# Reading a binder interface on a Methylococcales prophage protein

The surface covered by the binder is largely hydrophobic, formed by a helix and the strands beside it, with a loop phenylalanine at one edge. It belongs to a prophage protein from Methylococcales, possibly a single domain of it. The binder is a 71-residue minibinder with two helices.

Target sequence: MNKKPCAHEYLAATEFGQVVICKECGRVSLHLQDMSLQFSVESFIGVANTLNEAAGKIMATAQRKPTPPSLKIVKH

Starting binder sequence: MNGNKGEELIIILTLILTVMELVIAALEKILRELKKKGKSKKEIERIEKEAEKAIKSAREIQKEVKKELKK

The two are predicted to dock like this:
Amino acid sequence: MNKKPCAHEYLAATEFGQVVICKECGRVSLHLQDMSLQFSVESFIGVANTLNEAAGKIMATAQRKPTPPSLKIVKH
Amino acid sequence: MNGNKGEELIIILTLILTVMELVIAALEKILRELKKKGKSKKEIERIEKEAEKAIKSAREIQKEVKKELKK
């Protein structure tokens, strides 16, 4: 193969997916099982911050004991 | 029984943690590449600081999540 539109470097790989960067343009691609998303480095940092916020909120909710569980009524 | 909100939140948190691991590992490598270019540009230094903050925050959250999952 003599065409090399973009030299990719794998930044991370897990069973969940892969992240690669194009060394020529600096764009980051997130490859998940069903989709691929492309980001600038700045936007990718934004994704990380969004995930941090989501995880923090879920943690706060999981640690909070619910008020009386009126929503957990057993069905008949 | 279908009212297990605590269990649902733990499942969602585990999925987010899995994605966070992938993103953090990628960000750490991006940070190494930025440092190899030298810090000749102010934009690169700002991006490095933003990446470092995101990684640090994610690592702290990962530690707290792992503590909760062990209970």

All structures and outcomes here are computed predictions, and none has been measured. Each design alters the baseline, meaning the best binder so far, which is replaced only when a design ranks higher. Substitutions always refer to the binder.

## The rim of the interface

Design 1 is L9D/K29R/L34M/V65I. In the binder's first helix, Leu9 rests on target Ile58, Thr61 and Ala62, Lys29 lies on target Leu11 and hydrogen-bonds to the Tyr10 backbone, and Leu34 has no lasting partner. Val65, in the second helix, meets target Met59. The ranking is essentially unchanged. Arg29 adds a salt bridge to target Glu9, while Asp9 retains only target Ile58, so a gain and a loss may cancel.

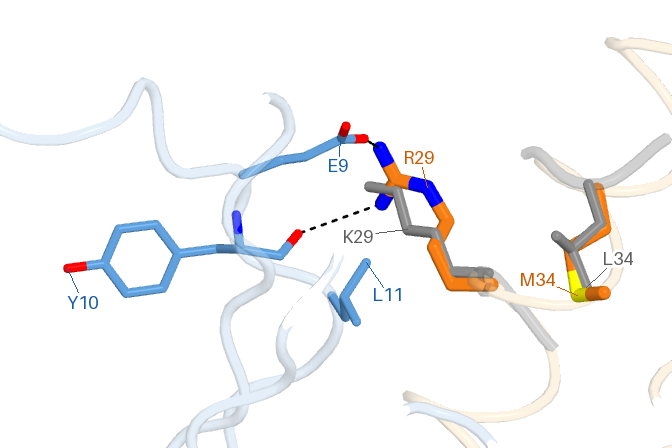
K29R and L34M near target Glu9, Tyr10 and Leu11, with old side chains gray, new ones orange and target residues blue. Only one of the repeated predictions is pictured each time, with dashes for its possible hydrogen bonds; the discussion ignores those that don't recur across predictions.

Design 2, K29A/A51T/V65A, changes the same lysine and valine, along with Ala51, which sits against target Ile45. It scores level with the baseline. Ala29 loses the hydrogen bond but still meets target Leu11, Thr51 only grazes target Ile45, and Ala65 still reaches target Met59. The lysine's hydrogen bond appears dispensable.

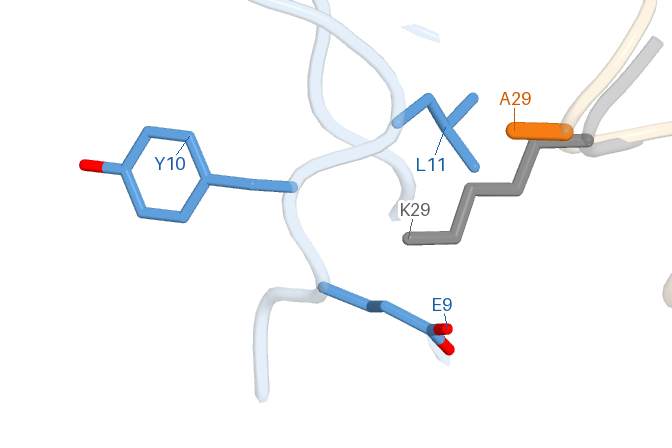
K29A beside target Glu9, Tyr10 and Leu11.

## The central hydrophobic face

Design 3 is L13V/L22H/A26V/I61M. Binder Leu13 covers target Ala55, Ile58 and Met59, and Leu22 nestles among target Ala12 to Thr14 and Gly17 to Val19. Ala26 faces target Leu11, Val19 and Phe44, while Ile61 touches target Asn52. Predicted binding is far weaker, and the binder cannot be placed reliably. A polar ring at 22 or extra bulk at 26 could disrupt the close fit, but neither is tested alone.

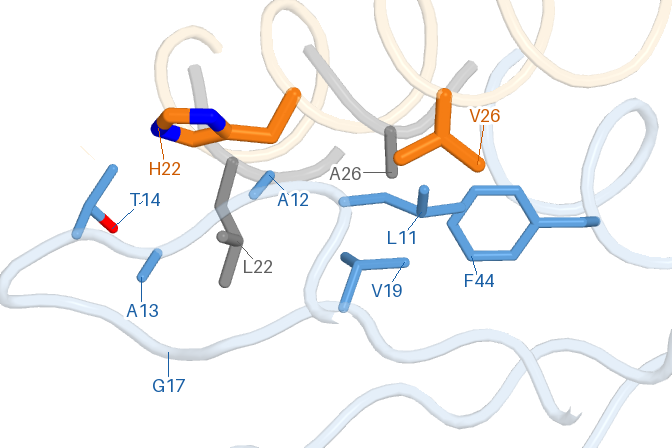
L22H and A26V among target Leu11 to Thr14, Gly17, Val19 and Phe44.

In design 4, L27Y/A58H/E68K, the replaced Leu27 lies against target Phe44 and Ile45, Ala58 skims target Asn52, and Glu68 touches target Met59 and hydrogen-bonds to Gln63. This design ranks far lower, with no trustworthy binding arrangement. The rings at 27 and 58 may crowd the interface, though the charge reversal could also matter.

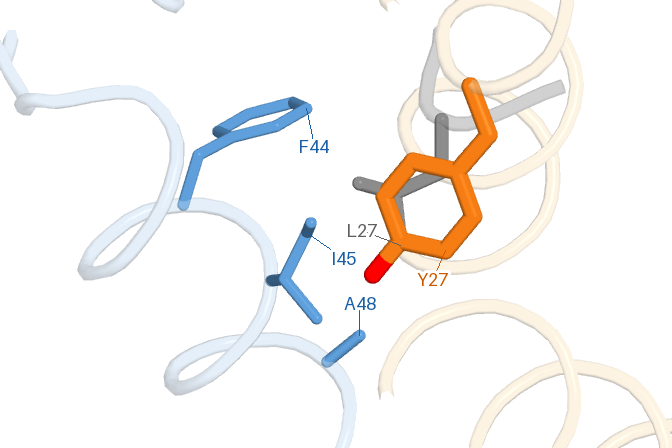
L27Y beside target Phe44, Ile45 and Ala48.

## The N-terminal loop and the patch around target Phe16

Design 5, N4G, alters a binder loop residue with no consistent target contact. The score holds steady. Gly4 also finds no partner, which probably explains the indifference.

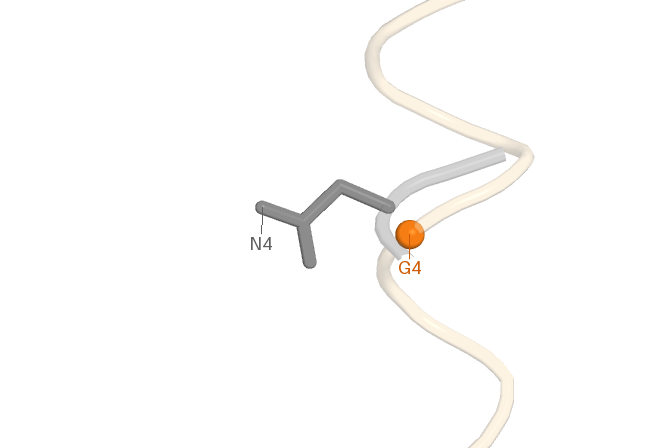
N4G, with no target residue near enough to be drawn.

Design 6 is T18R/V19L/E64M. Binder Thr18 and Val19 both touch target Phe16, Val19 also reaches target Leu51, and Glu64 brushes target Met59. The modelled interface improves, and this becomes the baseline. The partners stay the same, so contacts alone do not explain the gain. Leucine and arginine may cover the target phenylalanine more fully, and both favor helices more than the β-branched residues they replace.

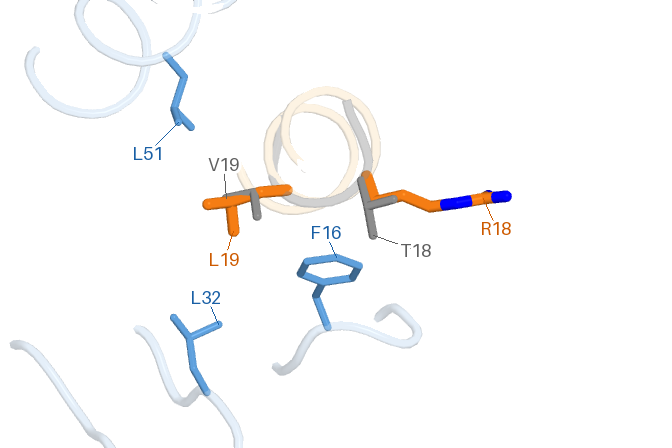
V19L and T18R near target Phe16, Leu32 and Leu51.

Design 7, M20N/K29R/E48K, replaces Met20 on target Leu51, Lys29 on target Leu11, and Glu48, which has no regular partner. It is expected to be a weaker binder. Arg29 again pairs with target Glu9, but Asn20 only grazes target Leu51 and Asn52, and binder Leu9 slips off target Ile58. Since K29R was tolerated in design 1, the shortened side chain at 20 is a plausible cause.

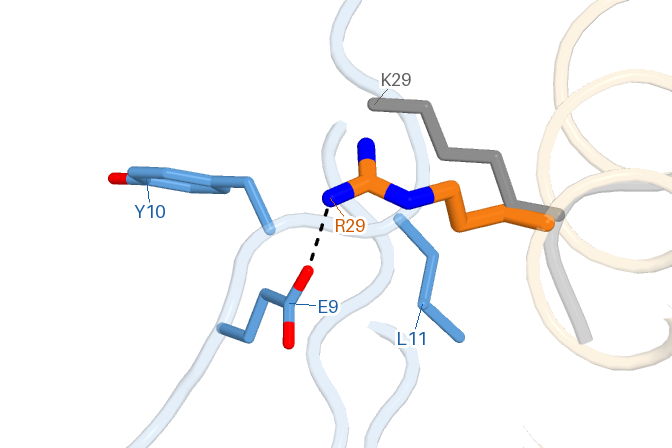
K29R beside target Glu9, Tyr10 and Leu11.

## The strand pocket and the neighboring helix

Design 8 is L15E/L22H/E50K. Binder Leu15 touches target Phe16, Leu22 fills the pocket in the target strands, and Glu50 lies on target Ile45 near the like-charged Glu42. The design is far inferior by the score and has no dependable docked position. His22 is shared with design 3, which casts suspicion on it, although a charge beside target Phe16 could also be costly.

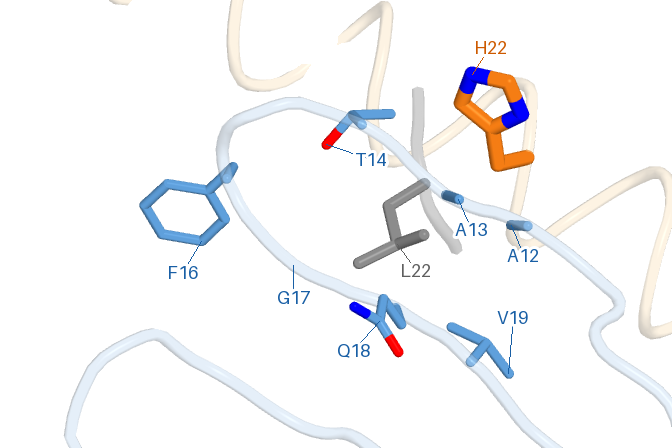
L22H among target Ala12 to Thr14 and Phe16 to Val19.

Design 9 makes L22V alone, at the leucine that reaches from target Ala12 across to Leu30. Predicted binding is about the same. Val22 keeps target Thr14, Gln18 and Val19 and loses the rest, suggesting that a smaller aliphatic group suffices without filling the pocket.

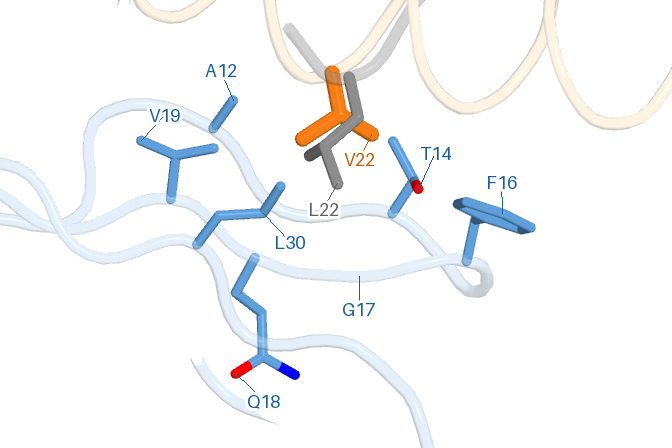
L22V with target Ala12, Thr14, Phe16 to Val19 and Leu30.

Design 10, M20Q/L27M/I47K, changes the binder residues resting on target Leu51, Phe44 and Glu42, respectively. It ranks alongside the baseline. Gln20 keeps target Leu51 and hydrogen-bonds to Asn52, Met27 spreads over target Phe44, Ile45 and Ala48, and Lys47 makes only glancing contact. Glutamine's extra length may preserve packing that asparagine could not.

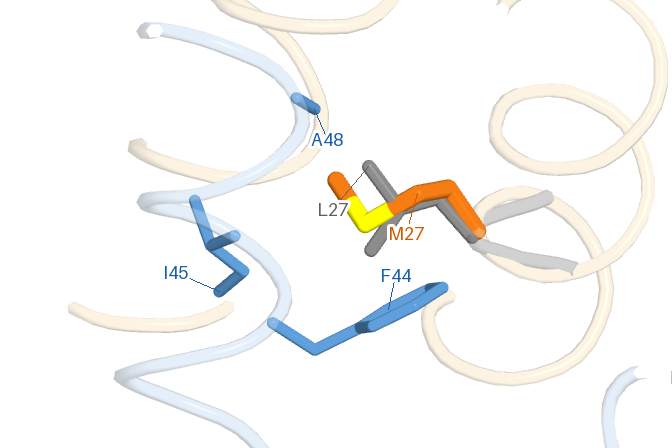
L27M against target Phe44, Ile45 and Ala48.

## Around target Asn52

Design 11, A58G, removes a methyl group in the binder's second helix that just brushes target Asn52. It ranks higher and is carried forward. Gly58 has the same faint contact, leaving the reason uncertain. Glycine usually destabilizes a helix, but here it may let the two chains settle closer.

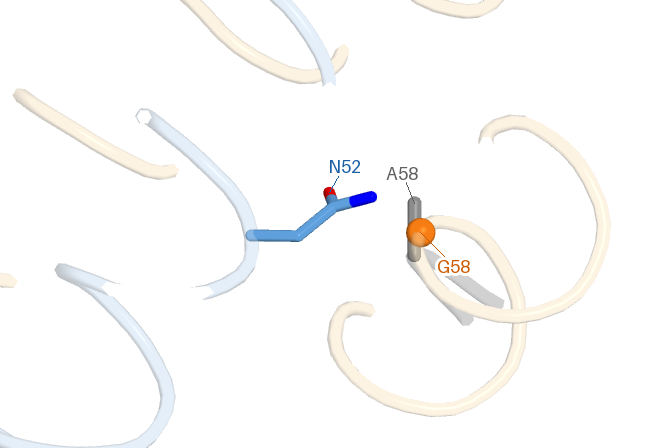
A58G beside target Asn52.

Next door, design 12 makes S57T at a serine that also skims target Asn52. The score hardly moves. Thr57 sits more firmly against that asparagine, evidently without a net benefit.

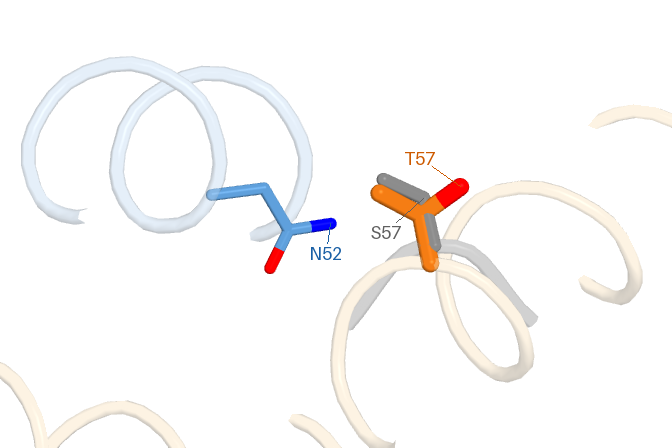
S57T beside target Asn52.

Design 13 is L9D/M20R/K42R/I61T. Binder Leu9 covers target Ile58, Thr61 and Ala62, Met20 meets target Leu51, Lys42 has no steady partner, and Ile61 meets target Asn52. The modelled interface deteriorates sharply. Asp9 nearly loses contact, Arg20 lies on target Leu51 and hydrogen-bonds to Asn52, and Thr61 shifts to target Ala55. Asp9 was tolerated in design 1, so a bulky charge at 20, or the combination, may be responsible.

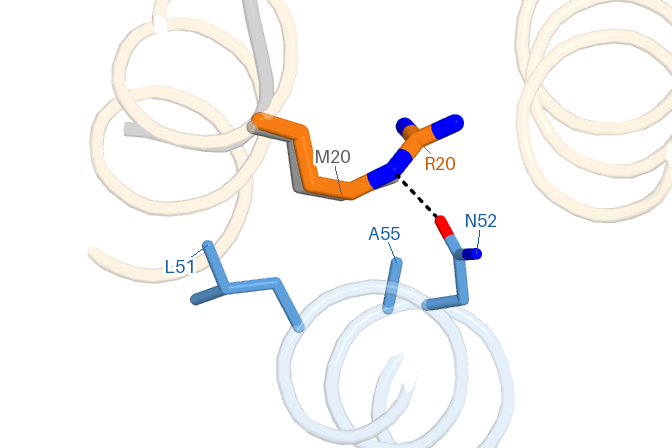
M20R near target Leu51, Asn52 and Ala55.

## Close fits against the target strands

Design 14 is I16M/A26S/R46H/G58A. Binder Ile16 touches target Ala55, Ala26 faces target Leu11, Val19 and Phe44, Arg46 forms a salt bridge with target Glu42, and Gly58 lies near target Asn52. Predicted binding is weaker. Met16 adds target Ala54, but His46 loses the salt bridge and Ser26 puts a hydroxyl among nonpolar groups. Either could hurt, as could undoing the substitution from design 11.

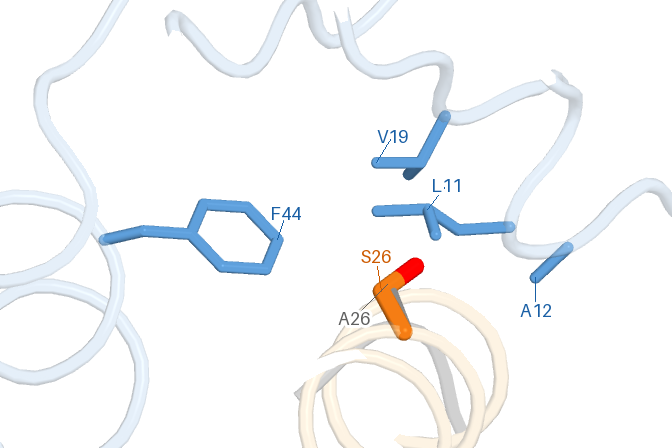
A26S among target Leu11, Ala12, Val19 and Phe44.

Design 15, L9Y/L22S/E50V, replaces Leu9 on the target helix, Leu22 in the strand pocket and Glu50 on target Ile45. It ranks much lower. Tyr9 loses target Ile58, Val50 keeps target Ile45, and Ser22 trades its packing for a hydrogen bond to target Thr14. That bond probably cannot repay the lost hydrophobic burial.

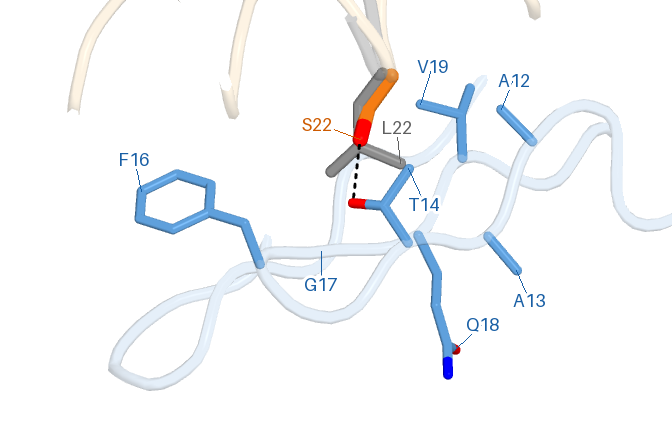
L22S with target Ala12 to Thr14 and Phe16 to Val19.

Design 16 makes only L22F, where leucine currently meets target Ala12 to Thr14, Phe16 and Gly17. The result is expected to be a much weaker binder. Phe22 keeps target Ala12 and Gly17 and reaches Gln18, Val19 and Leu30, but leaves Ala13, Thr14 and Phe16. Because valine was tolerated, the pocket seems to demand a compact shape as well as hydrophobicity.

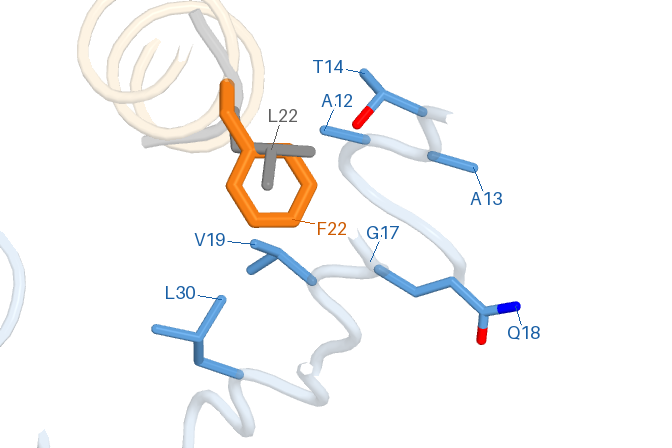
L22F among target Ala12 to Thr14, Gly17 to Val19 and Leu30.

## The acidic edge and the flanking patches

Design 17 is I10R/E33M/E50M/I61T. Binder Ile10 has no stable partner, Glu33 sits near the like-charged target Glu9, Glu50 lies on target Ile45, and Ile61 meets target Asn52. It is superior by the score and becomes the baseline. Met33 now reaches target Ile21, Met50 covers target Glu42 and Ile45, Thr61 keeps target Asn52, and Arg10 remains free. Replacing acids near target glutamates plausibly relieves repulsion while adding nonpolar contact, though no single substitution can take the credit.

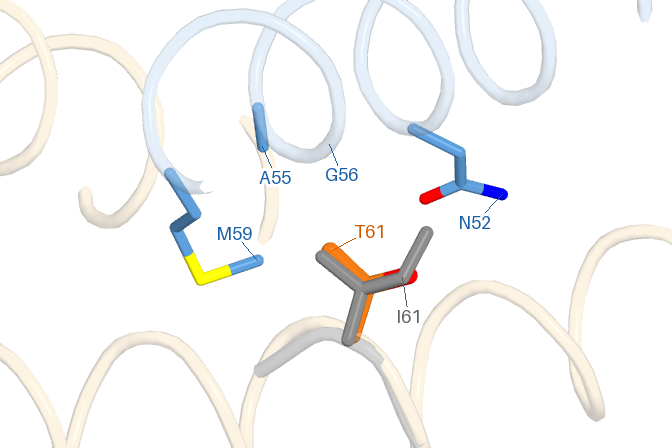
I61T near target Asn52, Ala55, Gly56 and Met59.

Design 18 is L19Y/L22I/K29V/I47V. Binder Leu19 spans target Phe16 and Leu51, Leu22 occupies the strand pocket, Lys29 lies on target Leu11, and Ile47 grazes target Val41 and Ile45. The modelled interface deteriorates. Tyr19 abandons both partners for target Leu32, and Ile22 touches only target Thr14, Phe16 and Gly17, while the valines keep the earlier contacts. Poorer fit at 19 or 22 is the likely cost.

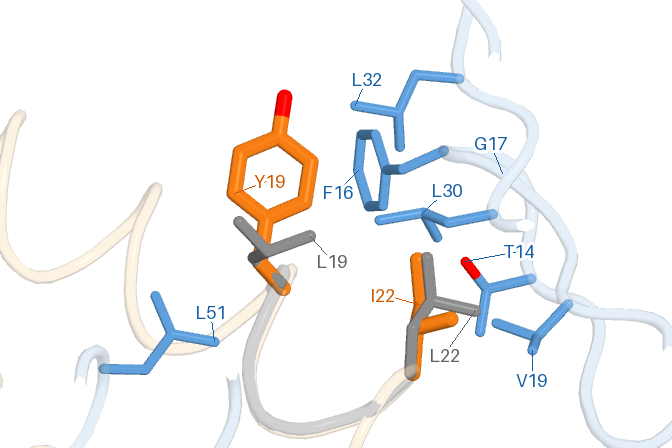
L22I and L19Y near target Thr14, Phe16, Gly17, Val19, Leu30, Leu32 and Leu51.

Design 19 is N4G/L9E/I24V/G58S. Binder Asn4 is free, Leu9 touches target Ile58 and Ala62, and Ile24 and Gly58 brush target Ala48 and Asn52, respectively. Predicted binding is essentially unchanged, so the baseline stays. Glu9 of the binder keeps only target Ile58, Val24 loses contact, and Ser58 hydrogen-bonds to target Asn52. Small losses and gains may balance.

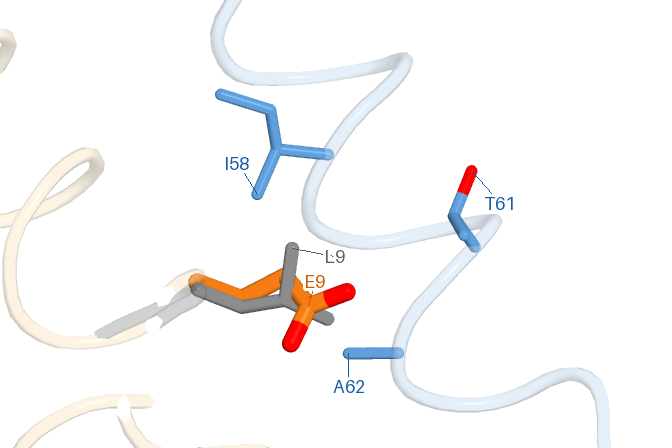
L9E beside target Ile58, Thr61 and Ala62.

## What the target asks of a binder

The best overall is design 17, carrying I10R/T18R/V19L/E33M/E50M/A58G/I61T/E64M relative to the start. It ranks far higher than the starting binder, and its interface is predicted with confidence.

Final binder sequence: MNGNKGEELRIILTLILRLMELVIAALEKILRMLKKKGKSKKEIERIEKMAEKAIKSGRETQKMVKKELKK

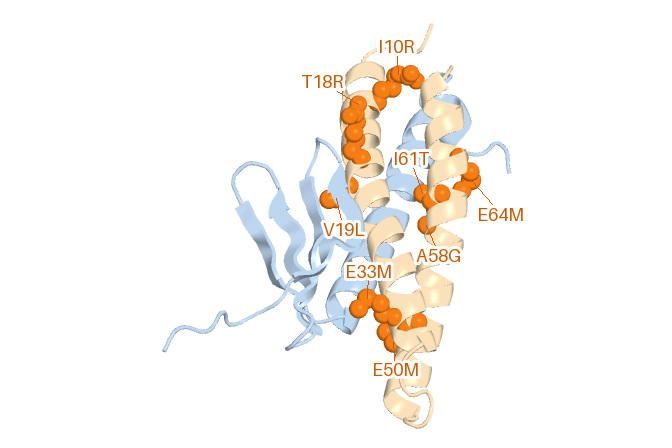
The final complex, with the target pale blue, the binder pale orange and side chains that differ from the start as orange spheres.

The predictions favor a continuous aliphatic face on the binder's first helix. Leu13 and Ile16 cover the target helix near Ala55, while Leu19 and Met20 meet target Leu51, and Arg18 joins Leu19 on target Phe16. Binder Val23, Ala26, Leu27 and Ile30 surround target Phe44. The clearest requirement is at binder position 22: leucine or valine suits the strand pocket, phenylalanine does not, and histidine, serine and isoleucine appear only in lower-ranking combinations.

At the edges, the predictions favor methionine over glutamate at binder positions 33 and 50, as part of a group of substitutions, and retain Arg46 opposite target Glu42. They prefer glycine to alanine at binder position 58, with serine tolerated in combination. Binder positions 4, 9, 29, 57 and 65 allow some variety.

On less certain evidence from combined substitutions, they argue against rings at binder positions 19, 27 and 58, valine or serine at 26, and asparagine or arginine at 20. An added hydrogen bond or salt bridge never coincides with a higher rank here, so the predictions favor securing the hydrophobic fit first.